Reshaping a minibinder for a DUF1232 protein

The target is a DUF1232 domain-containing protein from Sphingobacteriaceae.

Target sequence: MKKMRWIRAFQLFEQFRNMSVSQKDFDRAEVKAAHLDEKASDFKLLIAMGRDTIAGRYKMNKWNLSVIVGTVVYVLSPLDAIPDVIPVLGWIDDLTIVGYAIGKLSAEMRKYKTFKEKTATSML

Starting binder: ESYEERKERMENTMERLVDLLDKYARLIKADGGKSEKYKAAYFALFGHFFITFIILMDHIANQ

This is the structural model for those sequences.
Amino acid sequence: MKKMRWIRAFQLFEQFRNMSVSQKDFDRAEVKAAHLDEKASDFKLLIAMGRDTIAGRYKMNKWNLSVIVGTVVYVLSPLDAIPDVIPVLGWIDDLTIVGYAIGKLSAEMRKYKTFKEKTATSML
Amino acid sequence: ESYEERKERMENTMERLVDLLDKYARLIKADGGKSEKYKAAYFALFGHFFITFIILMDHIANQ
Repeated sequence: MKKMRWIRAFQLFEQFRNMSVSQKDFDRAEVKAAHLDEKASDFKLLIAMGRDTIAGRYKMNKWNLSVIVGTVVYVLSPLDAIPDVIPVLGWIDDLTIVGYAIGKLSAEMRKYKTFKEKTATSML
Repeated sequence: ESYEERKERMENTMERLVDLLDKYARLIKADGGKSEKYKAAYFALFGHFFITFIILMDHIANQ
């Protein structure tokens, strides 16, 4: 990748990183989780983590949040509406991306489960 | 697939995504922002770009 293209890529990444993901986006992603079969429950957990982090109820680093946000946006993307790109970009699918996110965030997922257990217990 | 082959493949995908993002930004501007289809396409391309960029950076960091 040429140096000039890297500069543009970095600018686009910073622009996207500053975008907000809405509660409705997380709701829509949960509906799409049914397409993920065996990964559906772990993907729903990632959505819950993102939802609680954006709401300020849970703390995680920005990189881990970016992984969740990117995965949600990817799953919500109607890329099949873009005929020019489907043949070129078809090597990465929703299941592969979600699998990457689950693997990358496995430690954070364990930490989040402990947080939810403590929060639920405190409310009882 | 070797580390370098995977890196090159992801870099090529990134370059294609940047080109398509720029193309659809121009289409949206030329249409005066009227096409919901072009805007949906731009959103989808942005999502693919974002996650591909993250995976590529992680791949480079793990060499």

All structures and binding effects here are model predictions, so experiments might show something different.

Round 1 puts Ala44Gln + Phe46Gln into the binder's second helix, where Ala44 touches target Pro78 and Ile82, and Phe46 meets target Phe16. Does binding drop?

Prediction: No, it climbs, making this the current lead. Gln44 touches target Ser77 and hydrogen-bonds to the Pro78 backbone, while Gln46 stays against target Phe16. Binder Tyr24 also gains a hydrogen bond to target Asp84. The added polar contacts may help, but neither mutation can be credited alone.

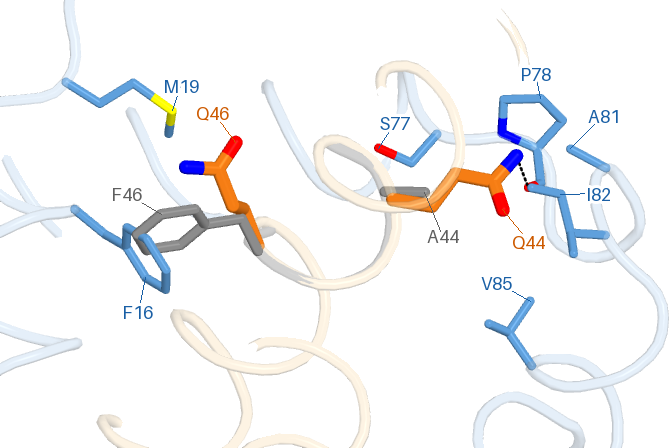
Ala44Gln + Phe46Gln near target Phe16, Ser77 and Pro78, with old side chains gray, new ones orange and target residues blue. Throughout, dashed lines are the polar contacts of just the one model drawn; a bond that most other predictions lack is treated as absent in the text.

Round 2 replaces that Gln44, with its links to target Ser77 and Pro78. Is the binder improved by Gln44Trp?

Prediction: It appears not; little changes. Tryptophan lies against both residues without the hydrogen bond, so its broad ring may make up for the loss. Gln44 stays.

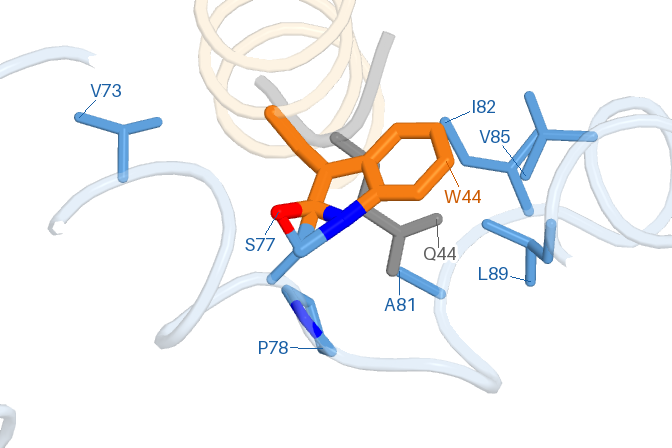
Gln44Trp beside target Ser77 and Pro78.

In round 3, binder Lys23 starts in a salt bridge with target Asp84, and Leu56 rests on target Trp6. Does Lys23Thr + Leu56Lys outperform the current lead?

Prediction: No, it underperforms. Thr23 finds no lasting partner, Lys56 still touches target Trp6, and binder Tyr24 loses its hydrogen bond to target Asp84. Either the lost polar links or the new charge at a greasy contact could be responsible.

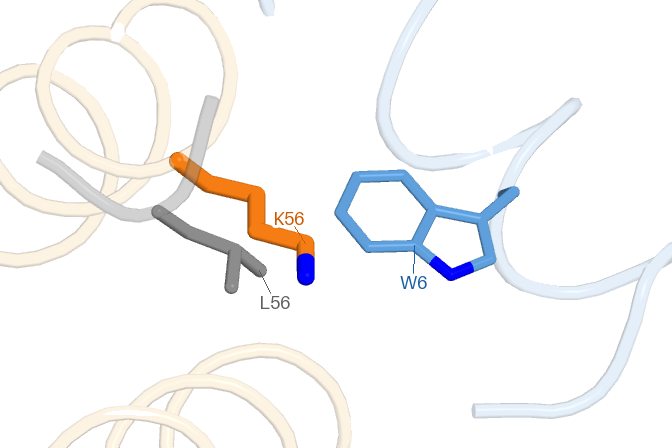
Leu56Lys beside target Trp6.

Round 4 considers Ile55Met, at a binder position that leans on target Tyr100. Is it worth making?

Prediction: Not for binding, where no change is expected. Methionine keeps target Tyr100 and also reaches Ile92, but either hydrophobic side chain seems adequate. Ile55 stays.

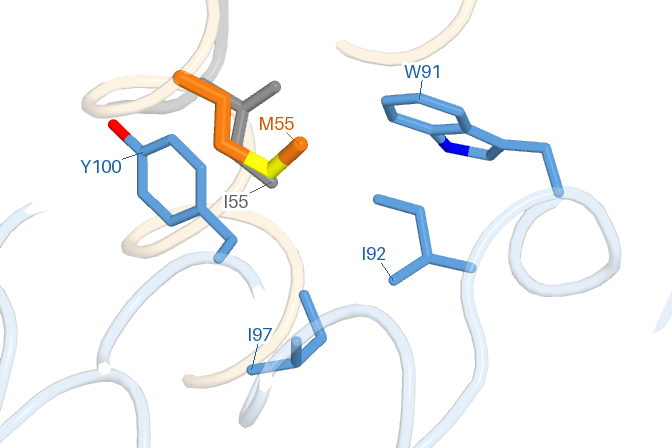
Ile55Met near target Ile92 and Tyr100.

Round 5 tests Ile51Met, where the binder's isoleucine sits against target Tyr74 and Ile97. Is the variant at least as good as the current lead?

Prediction: Yes, it surpasses the lead and takes its place. Met51 keeps both partners and adds target Gly70. A longer, unbranched side chain probably fits better into the space that glycine leaves on the target helix.

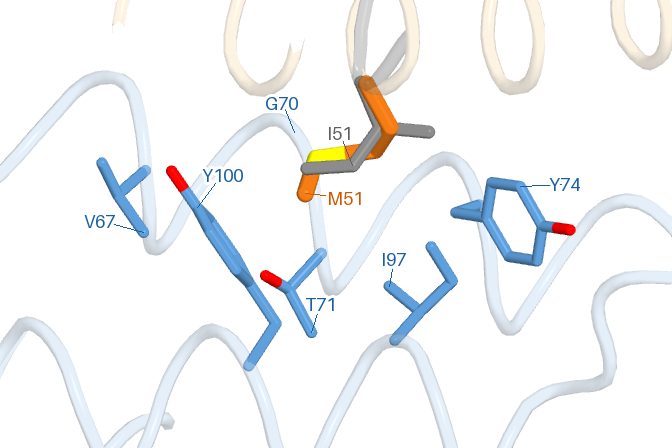
Ile51Met among target Gly70, Tyr74 and Ile97.

Round 6 brings Gly47Ile to a binder position that only grazes target Val73, Tyr74 and Ser77. Does binding drop?

Prediction: Yes, it drops. Ile47 presses against target Val73 and Tyr74, while binder Gln44 loses touch with target Ser77. The helices may approach too closely here to accommodate a branched side chain.

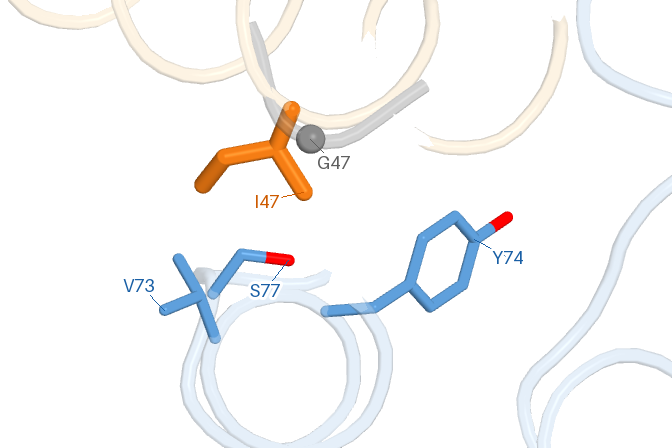
Gly47Ile facing target Val73, Tyr74 and Ser77.

Round 7 moves to the binder's first helix, where Glu11 touches target Met1 and Trp6 and hydrogen-bonds to the Met1 backbone. Does Glu11Lys improve the binder?

Prediction: Apparently not; binding stays level. Lys11 retains only target Trp6, suggesting that the link to the potentially mobile chain end matters little. Glu11 stays.

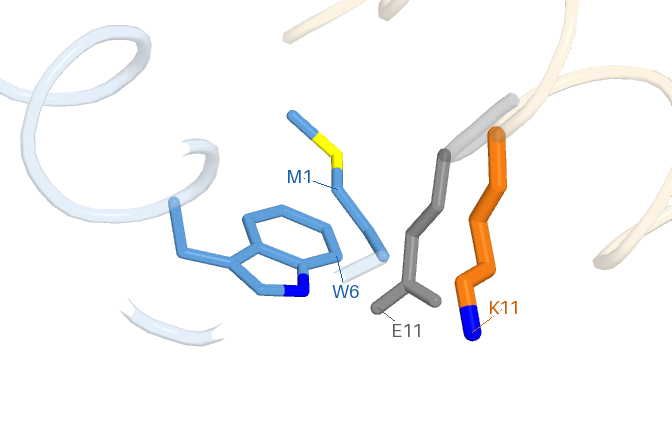
Glu11Lys near target Met1 and Trp6.

Round 8 changes binder Leu21, which nestles against target Phe16. Is it fair to say that Leu21Arg outperforms the current lead?

Prediction: No, it underperforms by a wide margin. Arg21 gives up that contact and sits near the positively charged target Arg8, which also loses contact with binder Val18. Lost hydrophobic packing and charge repulsion may both contribute.

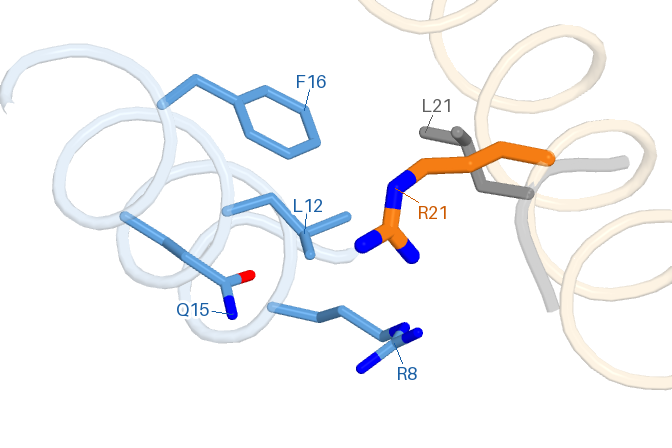
Leu21Arg near target Arg8, Leu12 and Phe16.

Round 9 looks at binder Phe43, whose ring meets target Val73 and Leu76. Is Phe43Val worthwhile?

Prediction: Not for binding, which should stay about the same. Valine only brushes target Val73, so the ring's contacts seem dispensable. The lead keeps Phe43.

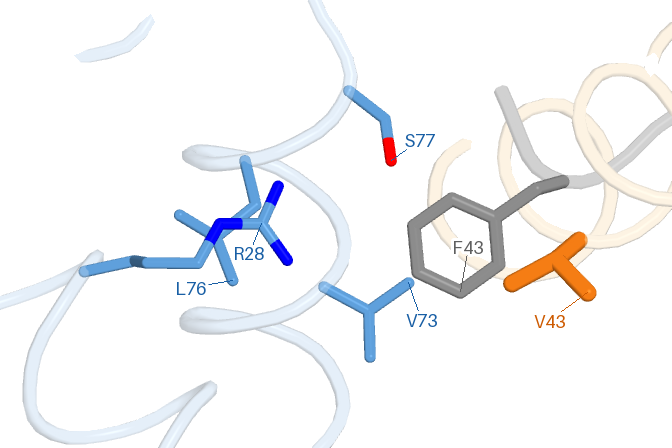
Phe43Val near target Val73 and Leu76.

Round 10 tries Thr13Arg, where the binder's threonine scarcely reaches target Val88. Does the variant clear the bar set by the current lead?

Prediction: Yes, it does better and becomes the lead. Arg13 hydrogen-bonds to the backbone of target Leu89 and Gly90 and lies against Leu89 and Ile92. Binder Gln44 gains bonds to the backbone of target Leu79 and Asp80, though binder Lys23 loses its salt bridge. Arginine's reach plausibly suits the target loop, but the shifts elsewhere may matter too.

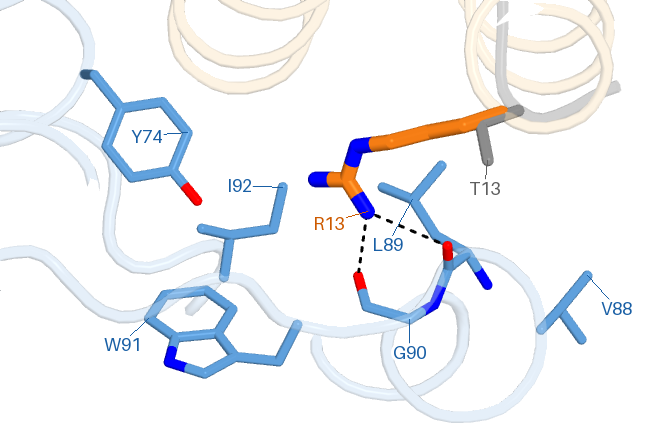
Thr13Arg beside target Leu89, Gly90 and Ile92.

Round 11 enlarges binder Phe53, which sits among target Ala9, Phe10 and Phe13. Does binding fall with Phe53Trp?

Prediction: Yes, it falls. Tryptophan keeps those partners and adds target Trp6, but binder Met14 loses target Trp6 and Ala9. The larger ring may crowd a site that is already well filled.

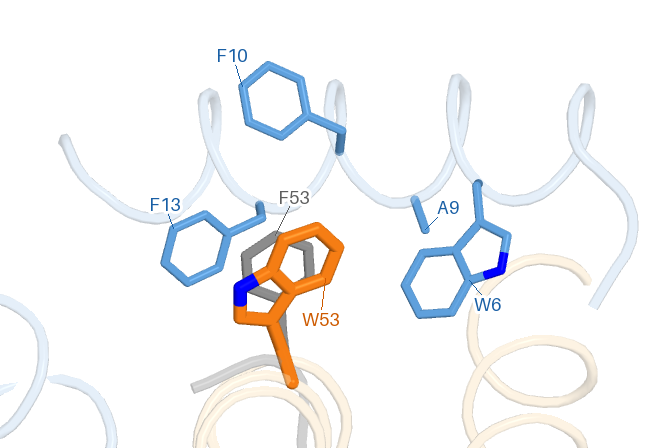
Phe53Trp among target Trp6, Ala9, Phe10 and Phe13.

Round 12 returns to binder Leu21, now resting on target Leu12. Is Leu21Lys an improvement?

Prediction: It appears not; binding worsens sharply. Lysine still touches target Leu12, while binder Gln44 loses its hold on target Leu79. Together with the arginine result, this suggests that positive charge is poorly tolerated at this hydrophobic patch.

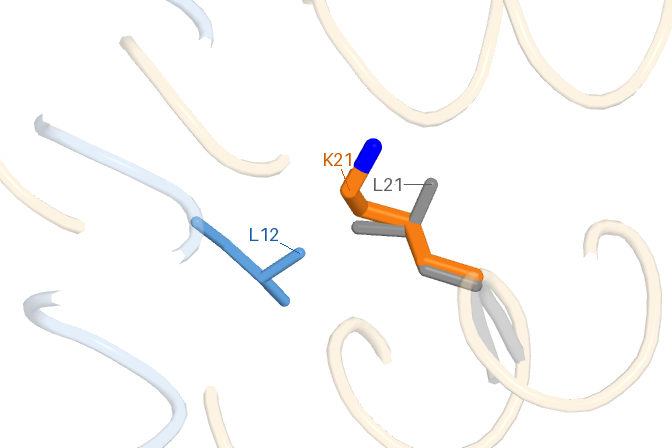
Leu21Lys beside target Leu12.

Round 13 combines Gly47Trp + Ile54Trp. Binder Gly47 skims target Gly70, Val73, Tyr74 and Ser77, while Ile54 contacts target Phe13, Trp63, Val67 and Tyr100. Does the pair outperform the current lead?

Prediction: No, it falls far behind. Trp47 meets target Met19, Val69, Gly70 and Val73, and Trp54 trades target Phe13 for Lys104. Crowding is a likely cause and would fit Gly47Ile, though the two mutations' effects cannot be separated.

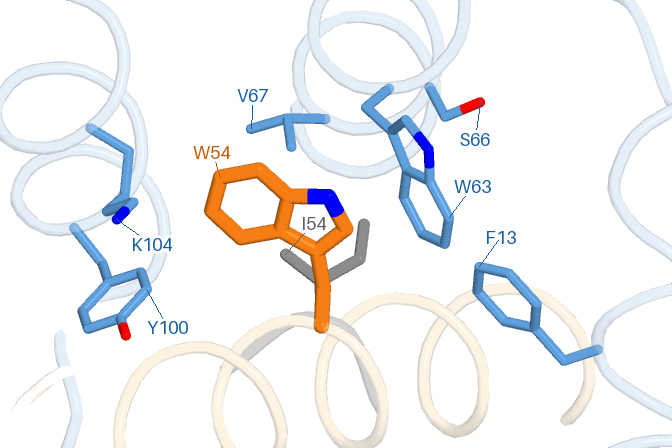
Ile54Trp among target Trp63, Val67, Tyr100 and Lys104.

Round 14 concerns binder Phe50, which spans target Phe13, Phe16, Arg17, Ser66 and Gly70. Is Phe50Leu worth a try?

Prediction: Probably, yes. A gain in binding is expected, and this becomes the lead. Leu50 keeps only target Phe13, Phe16 and Gly70, and the smaller hydrophobic side chain may let the helices settle together more comfortably. Binder Arg13 also shifts, leaving target Leu89 and Gly90 to bond with the Val88 backbone and touch Trp91.

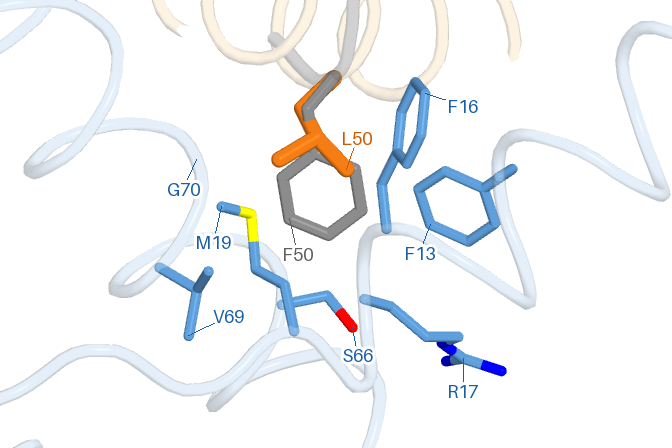
Phe50Leu among target Phe13, Phe16 and Gly70.

Round 15 tests His48Arg. The binder's histidine contacts target Tyr74 and Leu89 and hydrogen-bonds to the Val88 backbone. Is the variant at least as good as the current lead?

Prediction: Yes, it matches it. Arginine keeps target Tyr74 and Leu89 without the hydrogen bond, suggesting that the bond is not essential. His48 stays.

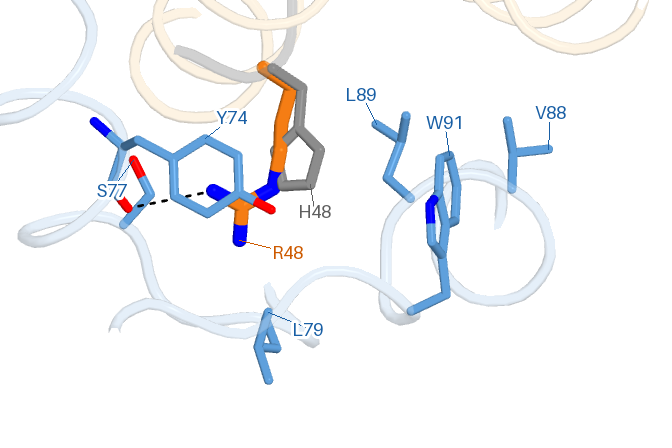
His48Arg near target Tyr74, Val88 and Leu89.

Round 16 applies Arg13Thr, removing the binder arginine that bonds to the target Val88 backbone and touches Trp91. Does binding drop?

Prediction: No, it holds steady, and the lead keeps Arg13. Threonine makes only slight contact with target Val88, but binder Arg16 now rests there and may compensate. Arginine's earlier advantage seems to depend on the surrounding design, in a way the contacts do not fully explain.

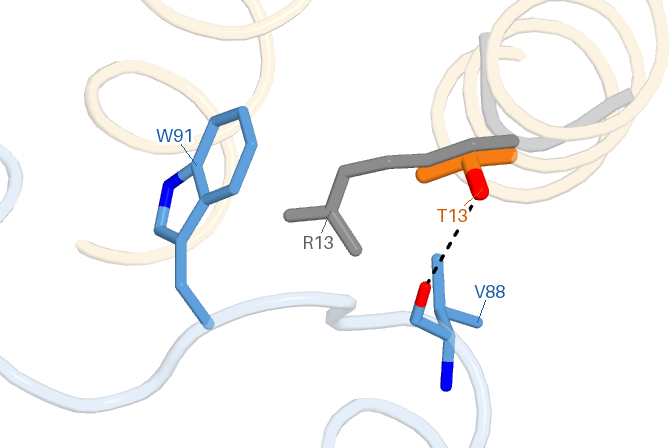
Arg13Thr near target Val88 and Trp91.

The best design overall is the lead from round 14, carrying Thr13Arg + Ala44Gln + Phe46Gln + Phe50Leu + Ile51Met. It is predicted to bind far better than the start, with a confidently modelled interface.

Final binder: ESYEERKERMENRMERLVDLLDKYARLIKADGGKSEKYKAAYFQLQGHFLMTFIILMDHIANQ

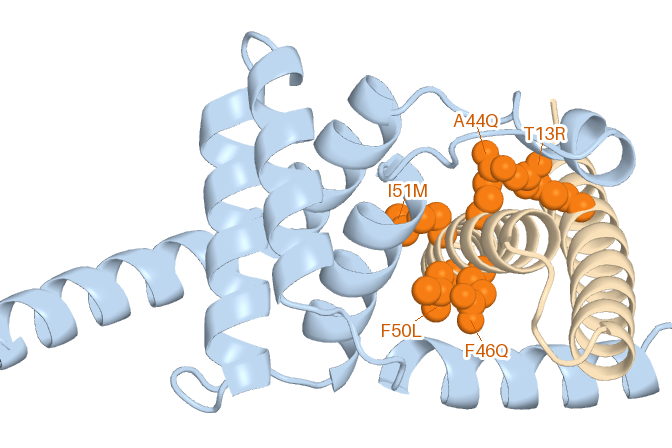
The final complex, with the target pale blue, the binder pale orange and the side chains changed from the start as orange spheres.

For this target, the predictions favor a hydrophobic face of carefully sized side chains on the binder's second helix. Flexible Met51 suits target Gly70, Tyr74 and Ile97, and compact Leu50 suits target Phe13 and Phe16. Binder Phe49 and Phe53 cover target Ala9 and Phe13, while binder Ile54 meets target Trp63 and Val67. On the first helix, binder position 21 is best left as leucine.

Around that core, the favored design has the glutamine pair at binder positions 44 and 46, plus salt bridges from binder Asp19, Asp22, Lys23 and Asp58 to target Arg5, Arg8, Asp84 and Lys104, respectively. None of those bridging residues is tested alone. Arginine at binder position 13 can reach the target backbone, with a benefit that varies by context, and positions 11, 43, 44, 48 and 55 each tolerate a substitution.

The predictions argue against positive charge at binder position 21, added bulk at Gly47, tryptophan at 53 and the Lys23Thr + Leu56Lys pair. A side chain that fits the available space tends to fare better here than one that simply touches more of the target.